Interviewer: The target is an OmpR-family DNA-binding response regulator from Bacillaceae, with the sequence: MSVLLIEDDSAIAGIIQEYLRREGLSVIWCDDGLKGYHTFLDECVQLVIVDLMLPYMDGFTLCSRFRAHSNVPIIVVSAKQGDFDKLHSFDLGVDDYVTKPFSPLELLARVKAQLRRHHHSSNTSMPNFKNEAPLSFADITIDRRGCRVLVNGQPLSFTLKEYELFLYLAENPGKTFTKEALYQHIWHEDSVDIRTVTVHIKNIRHKVSDGKRRPKYIETVWGVGYKFIGHEKK

The starting minibinder is: GRRQRRLMREFARHLRGRVLRDFRRAYAMYREERAEEGEENPEALEIFLEWFFRNHPRELAGLQGLKRRLIRRIRQ

Predicted structure:
């Protein structure tokens, strides 16, 4: 599996490459955003790690361009700690955000998690002995084998975290979860910024065309959190 | 905006006890989510208010006229 690393600091890039290569991952390192973009177009990569603080190129613009071509996992690494930058990254469909300074072991763990989940999605066309039956509601299907959401048989462009959040709600119909509880379950850590959940819910609602006045799938329980209200079809 | 907050403060003055506490908590979350979306939307506030009435049907039964007046003012 090939990972594209876009990082202008050769010392940081060297550390990341060392840790990833020890786990058997191929790493293509680019020290500038334009070279990284062209490499992404020319190579078959399974994950992108990108620094927002690249010289001569807006890292948000770069992430947007990657997402326009592929649902491949995008992990952002950045010294920027502002709430706006983090939320903006998730709004663009970035799958994870890591703040510098970071633990290389933590980054490796996040890379492996994203590759594992994306691998499940790519196996949807093959027979599988996993017993995860699809969940069907109105005009959508949650394909648990493939880790994807389908509308009228067509896959939606869900990130893995959007899929996990939507599935968790759908597997617990009628149960209201706080943003803190959702964050802890999906991101497996105490929240630094629970507005991450709000952005993901917004993106999910947009992608499934959930109604604002009469939602079909996700209800906001104002003052408490979110609840799945979809009715499963037989 | 400031006008919507004024209208909601006016509405809150008609509420008591648990219903008032529920409203304060619900409206605080509503405002937080509107800030995240960065756009003020009169329709969104109308939907929120209808949701609140629906979730307190007995306690707010006598305030349906107030709801309608508030919605008209929100739309202006």
């Amino acid at each position: 599996m090939s990972v594209l690393l876009i990082e202008d600091d050769s010392a940081i890039a060297g550390i990341i490459q060392e840790y990833l290569r020890r786990e058997g991952l191929s790493v293509i390192w680019c020290d500038d955003g334009l070279k990284g973009y062209h490499t992404f177009l020319d190579e078959c990569v399974q994950l992108v790690i990108v620094d927002l603080m690249l010289p001569y190129m807006d890292g948000f613009t770069l992430c947007s361009r990657f997402r326009a071509h592929s649902n491949v996992p995008i992990i952002v690494v950045s010294a920027k700690q502002g709430d706006f930058d983090k939320l903006h990254s998730f709004d663009l469909g970035v799958d994870d955000y890591v703040t510098k300074p970071f633990s290389p072991l933590e980054l490796l763990a996040r890379v492996k998690a994203q590759l594992r989940r994306h691998h499940h999605s790519s196996n949807t066309s093959m027979p599988n002995f996993k017993n995860e039956a699809p969940l069907s509601f109105a005009d959508i299907t949650i394909d648990r084998r493939g880790c994807r959401v389908l509308v009228n048989g067509q896959p939606l462009s869900f990130t893995l975290k959007e899929y996990e959040l939507f599935l968790y709600l759908a597997e617990n119909p009628g149960k209201t979860f706080t943003k803190e509880a959702l964050y802890q379950h999906i991101w497996h850590e105490d929240s630094v910024d629970i507005r991450t959940v709000t952005v993901h819910i917004k993106n999910i609602r947009h992608k499934v065309s959930d109604g604002k006045r009469r939602p079909k799938y996700i209800e906001t329980v104002w003052g408490v959190g979110y609840k799945f209200i979809g009715h499963e079809k037989k | 905006g400031r006008r919507q907050r004024r209208l909601m403060r006016e509405f809150a003055r008609h509420l008591r006890g648990r219903v008032l506490r529920d409203f304060r908590r619900a409206y605080a979350m509503y405002r937080e989510e509107r800030a995240e979306e960065g756009e003020e939307n009169p329709e969104a506030l109308e939907i929120f208010l209808e949701w609140f009435f629906r979730n307190h049907p007995r306690e707010l039964a006598g305030l349906q006229g107030l709801k309608r007046r508030l919605i008209r003012r929100i739309r202006q």

Designer: All structures and binding effects discussed here are computed, not measured.

Interviewer: Binder M29 rests against target W222, G223 and G225, and binder F48 also meets W222. Would M29K/F48I beat the starting design, our reference?

Designer: Probably not; it is predicted to fall far short, with no reliable bound arrangement. Disturbing the nonpolar cover around W222 may be responsible, but the two substitutions can't be separated.

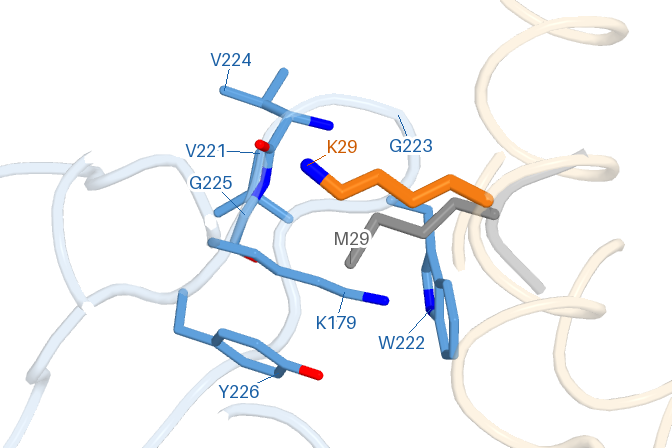
M29K on the earlier design's pose near target W222, G223 and G225, with the old side chain gray, the new one orange and target residues blue. Each close-up shows one of several predicted models, with close polar atoms joined by dashes; the description keeps to bonds found in a majority of the models.

Interviewer: Binder I47 lies against target K212 and R213, while binder E50 forms a salt bridge with R213. What would you expect from I47K/E50A?

Designer: Expect much weaker binding. No convincing complex emerges. Adding a positive charge and removing a negative one probably suits this basic loop poorly.

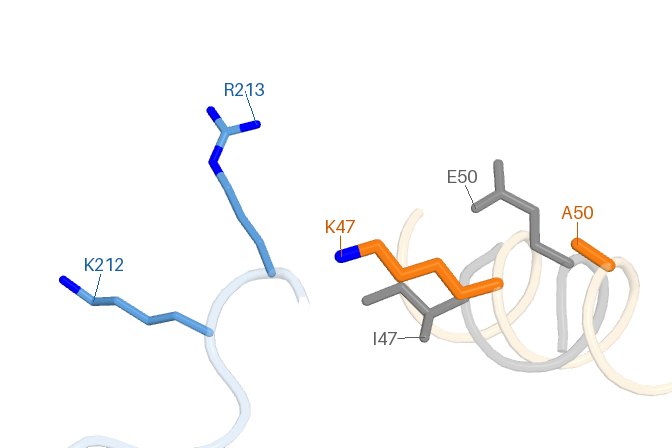
I47K/E50A beside target K212 and R213.

Interviewer: Does I47E, facing that same loop, hold the target more firmly than the reference?

Designer: No, less firmly, by prediction. The glutamate touches target R213 but not K212, binder E50 loses its salt bridge, and binder R34 sits near the like-charged K212. Apparently, extra negative charge can't replace isoleucine's packing.

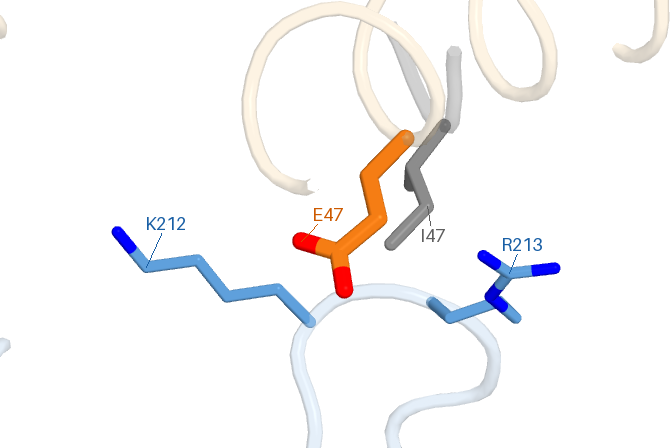
I47E beside target K212 and R213.

Interviewer: Would I47M, which keeps a nonpolar side chain against target K212 and R213, beat the reference?

Designer: Probably not; predicted binding is weaker. Methionine keeps both contacts, but R213 pairs with binder E43 instead of E46 and E50. Isoleucine's shape may better support the original salt bridges.

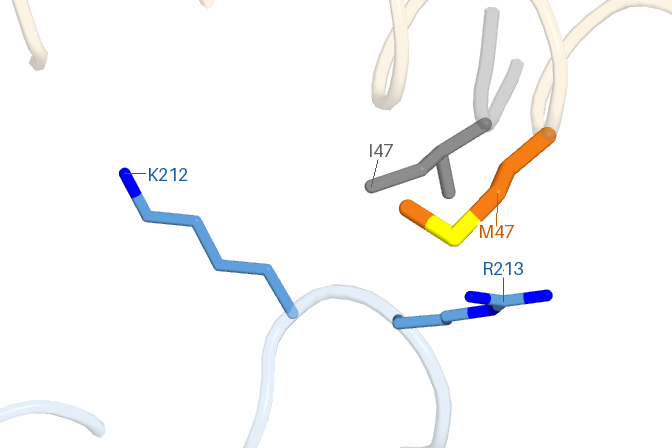
I47M beside target K212 and R213.

Interviewer: Binder E37 only grazes target K202. What should I expect from E37G?

Designer: Expect roughly unchanged binding, so the reference stays. Glycine makes no lasting contact, binder R25 leaves target G223, and binder R54 nears the like-charged target R214. The glutamate seems to contribute little here.

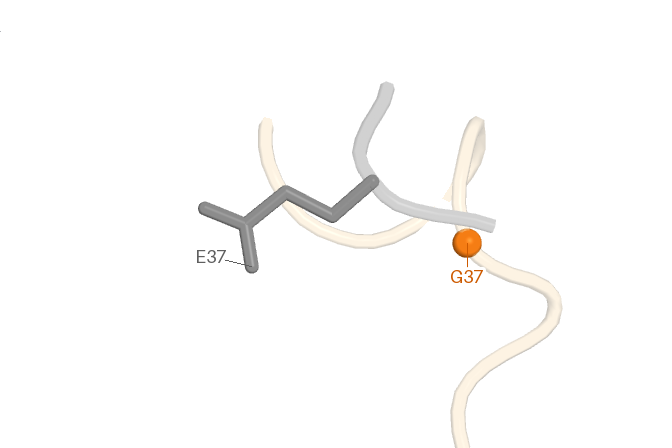
E37G, with the old binder laid onto the new pose and no target residue close enough to draw.

Interviewer: Does M29I tighten the binder's hold on target W222, G223 and G225?

Designer: No, the predicted hold is far weaker, with no dependable pose. Isoleucine is also nonpolar, but branching next to the backbone may keep it from fitting where flexible methionine does.

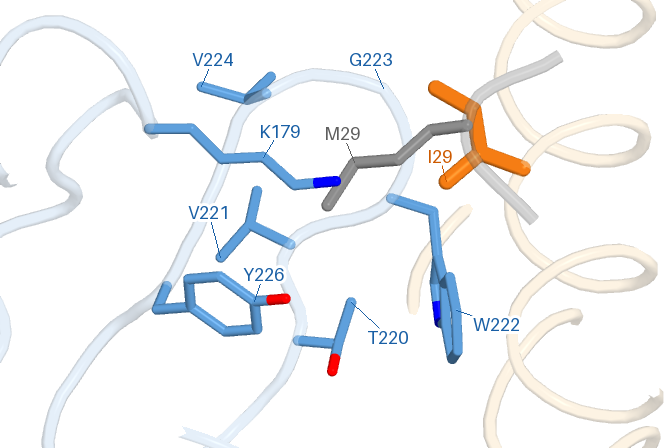
M29I near target W222, G223 and V224.

Interviewer: Binder E33 forms a salt bridge with target K179, hydrogen-bonds to Y226 and touches T198 and W222. Would E33D beat the reference?

Designer: Most likely, yes; predicted binding improves, and this mutant becomes the reference. Aspartate keeps all those interactions, and binder E37 now settles against target K202. The shorter side chain may let the helix sit closer.

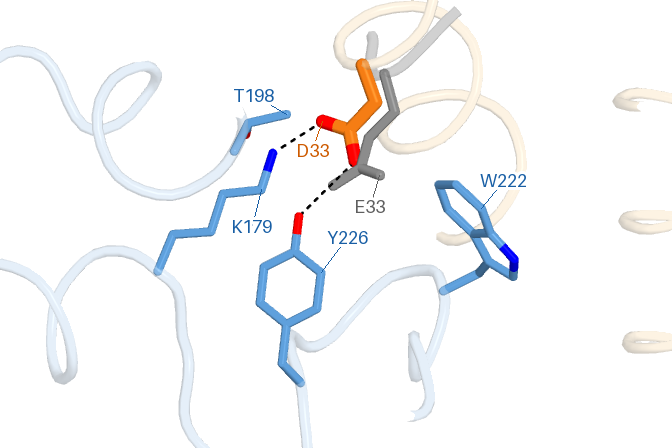
E33D among target K179, T198, W222 and Y226.

Interviewer: Binder A26 sits against target W222. What would A26V do?

Designer: Expect much weaker binding. The binder has no well-defined placement, which suggests there is little room beside the tryptophan for valine's extra methyl groups.

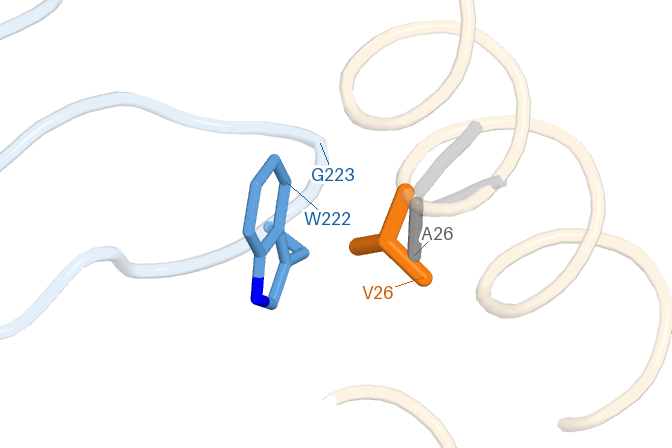
A26V on the earlier design's pose, near target W222 and G223.

Interviewer: In the reference, binder E36 lies along target R195 and forms a salt bridge with it. Does E36I bind more firmly?

Designer: Yes, according to the prediction, so it joins E33D in the reference. Isoleucine gives up the salt bridge but touches both target R195 and T198. Covering their nonpolar parts may be worth more than an exposed charge pair.

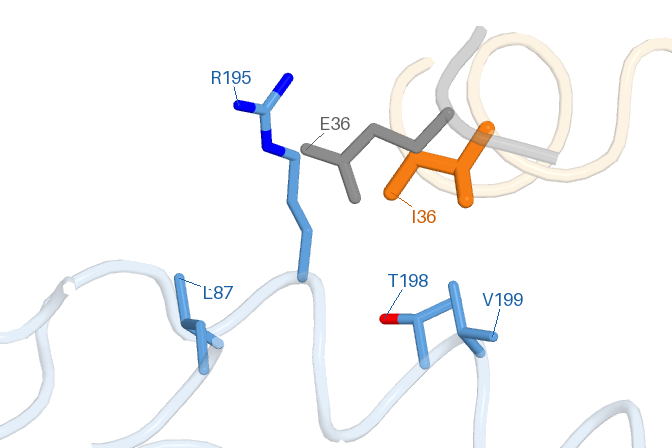
E36I near target R195, T198 and V199.

Interviewer: Binder W51 hydrogen-bonds to target E219 and the T220 backbone, and leans on V221 and W222. Binder M29 covers the W222 loop. Would M29N/W51Y outdo the reference?

Designer: Probably not; predicted binding is far weaker, and no credible pose appears. Asparagine is shorter and more polar than methionine, and tyrosine may miss tryptophan's hydrogen bonds. Either could be to blame.

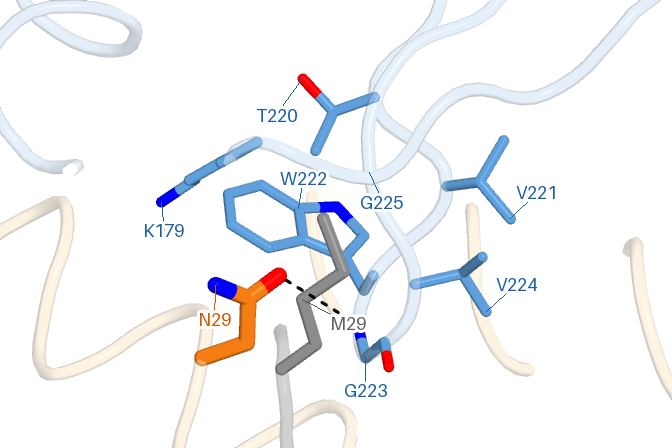
M29N near target W222, G223 and G225.

Interviewer: What would you expect from E50N, at the binder's salt bridge to target R213?

Designer: Expect weaker binding. Neutral asparagine only brushes R213, suggesting that this particular charge pair matters.

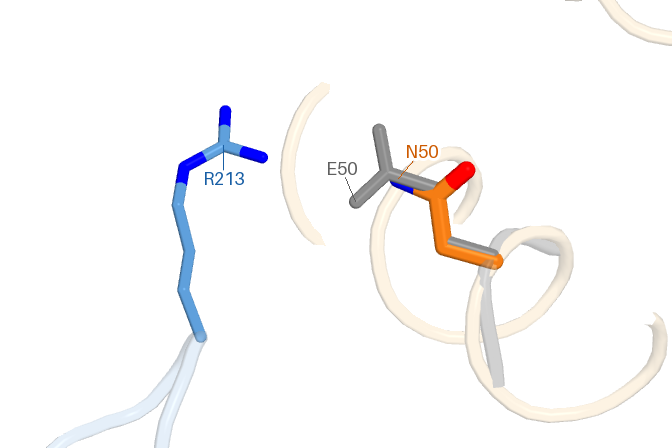
E50N beside target R213.

Interviewer: Does M29Y, replacing the methionine against target W222, G223 and G225, give a firmer grip?

Designer: No, the modelled grip is weaker. Tyrosine keeps those contacts, adds target K179 and V224, and hydrogen-bonds to the G225 backbone, yet binder D33 loses touch with W222. The ring may gain its contacts at a neighbour's expense.

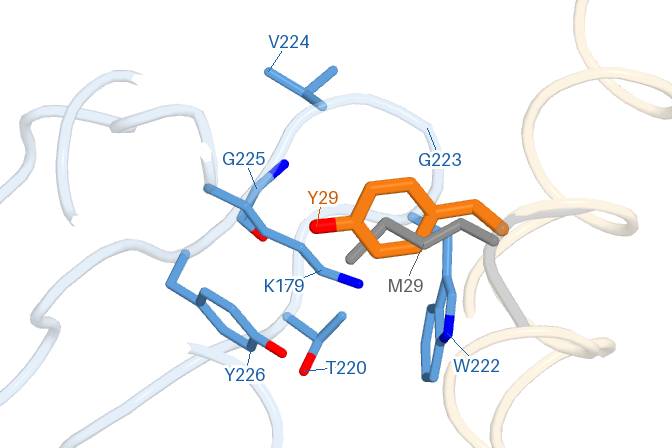
M29Y near target K179, W222, V224 and G225.

Interviewer: Binder Y30 also rests on target W222. If Y30M were built, would it beat the reference?

Designer: Probably not; it is predicted to fall short. Methionine still touches W222, so the contacts alone don't explain the loss. An aromatic ring may simply fit better.

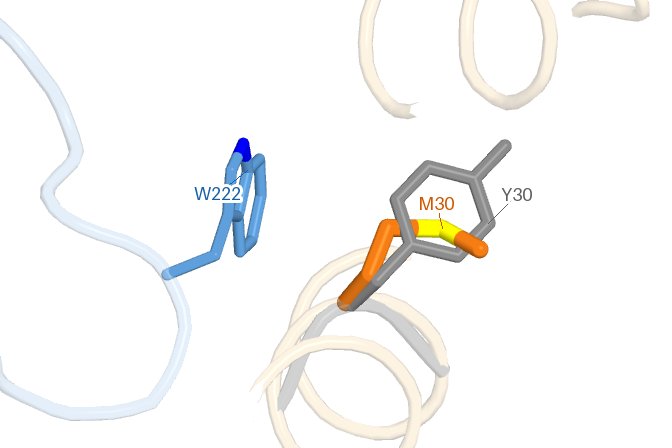
Y30M beside target W222.

Interviewer: With binder A26 against target W222 and binder E50 paired with target R213, what about A26M/E50K?

Designer: Expect much weaker binding. Methionine still meets W222, but lysine finds no stable partner. Binder W51 loses its bond to target T220, although binder R25 bonds to the target's G223 backbone and binder E32 reaches target R195. Charge reversal and crowding could both contribute.

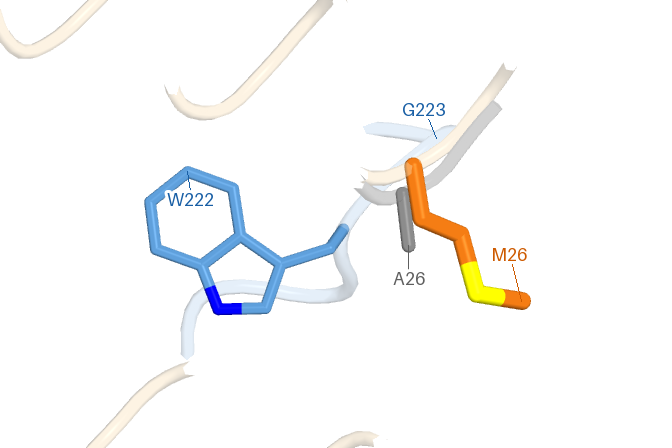
A26M near target W222 and G223.

Interviewer: Binder G1 has no lasting contact with the target. Does G1S bind more firmly?

Designer: No, about as firmly in the prediction, and it isn't kept. Serine doesn't engage the target either, which probably explains the tie.

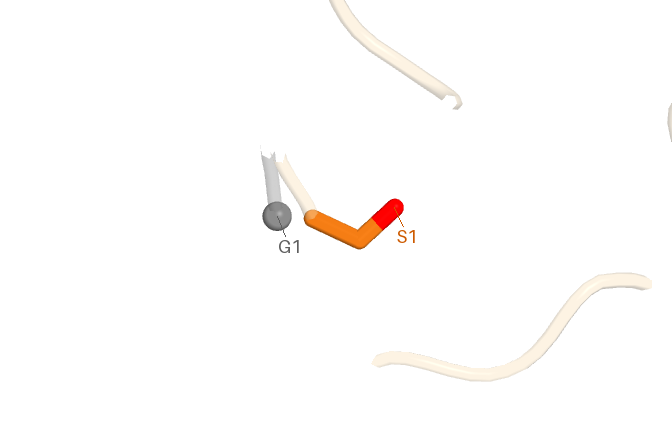
G1S, with no target residue close enough to draw.

Interviewer: Binder E37 now touches target K202, while binder N41, in a loop, has no regular target partner. Would E37L/N41S beat the reference?

Designer: Most likely, yes; computed binding is stronger, and both substitutions carry forward. Leucine lies against target T198 and K202, while serine stays unengaged. Added nonpolar packing is the plausible cause, though no mutant isolates it.

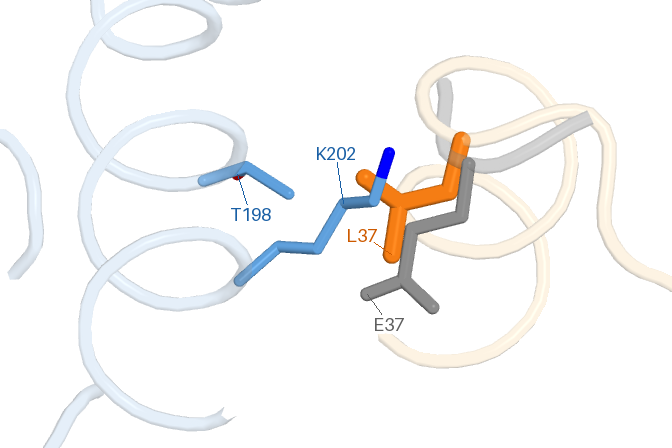
E37L beside target T198 and K202.

Interviewer: Binder E32 skims target K179, and binder F48 meets target W222. What would E32Q/F48L do?

Designer: Expect weaker binding. Glutamine hydrogen-bonds to K179 and touches target R195, and leucine still meets W222. Binder I36 reaches target V199 and binder E43 pairs with target K212. However, binder D33 loses target W222 and Y226, binder L37 loses target T198, and binder R75 nears the like-charged target R213. Those disruptions may outweigh the gains, but neither substitution can be singled out.

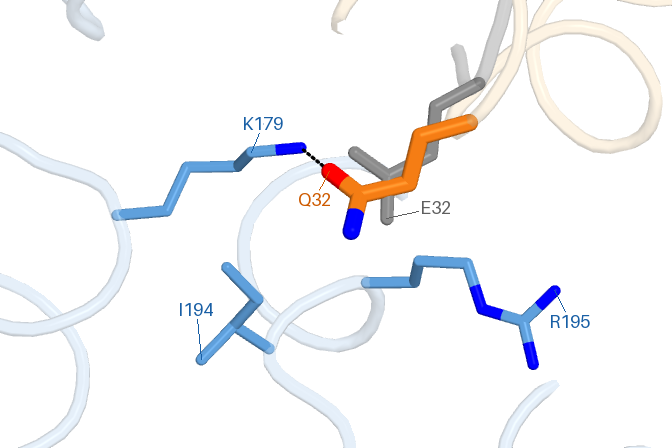
E32Q near target K179, I194 and R195.

Interviewer: Binder P42 makes no consistent target contact. Does P42A strengthen the hold?

Designer: No, predicted binding is about even, so proline stays. Alanine also stays off the target, suggesting the position matters little to the interface.

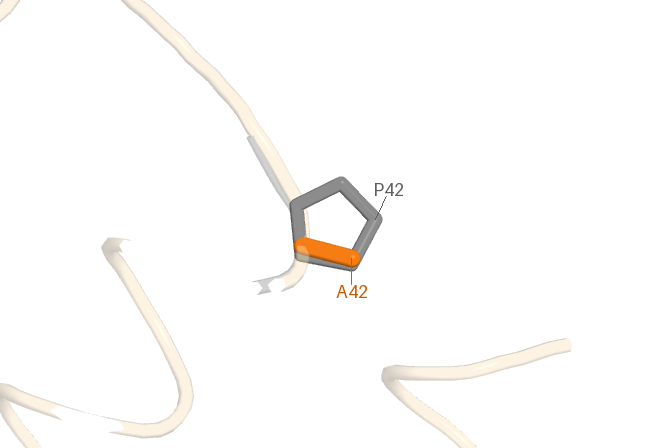
P42A, with no target residue close enough to draw.

Interviewer: Which design comes out best overall?

Designer: The one carrying E33D/E36I/E37L/N41S, which is predicted to bind far better than the start, with a confidently modelled interface. Its sequence is: GRRQRRLMREFARHLRGRVLRDFRRAYAMYREDRAILGEESPEALEIFLEWFFRNHPRELAGLQGLKRRLIRRIRQ

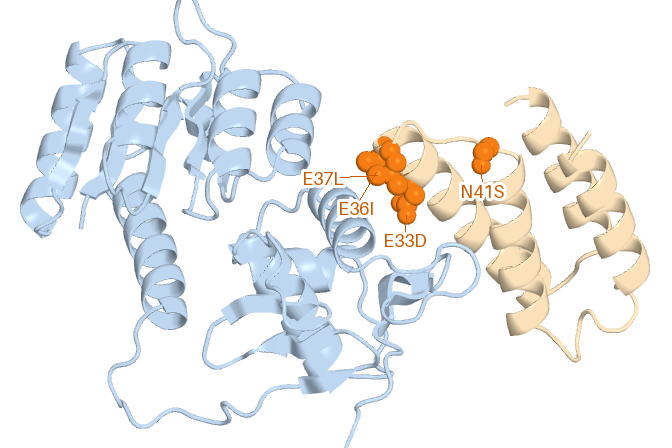
The final complex, with the target pale blue, the binder pale orange and the side chains of E33D/E36I/E37L/N41S as orange spheres.

Interviewer: What does this target want from a binder?

Designer: The predictions favor a close-fitting nonpolar enclosure for target W222, built from the binder's second and third helices: small A26, flexible M29 and aromatic Y30, alongside F48 and W51. The evidence for those last two is less direct, since neither is changed alone.

Nearby, they favor a short acid at binder position 33 for target K179 and Y226, and aliphatic side chains at 36 and probably 37 along target R195, T198 and K202. The target's K212 and R213 are best served by binder I47, with binder E46 and E50 pairing with the arginine.

They argue against enlarging binder position 26, putting a branched or bulky side chain at 29, replacing I47 or removing the negative charge at 50. Extra contacts don't appear to pay when they disturb the interactions of binder D33.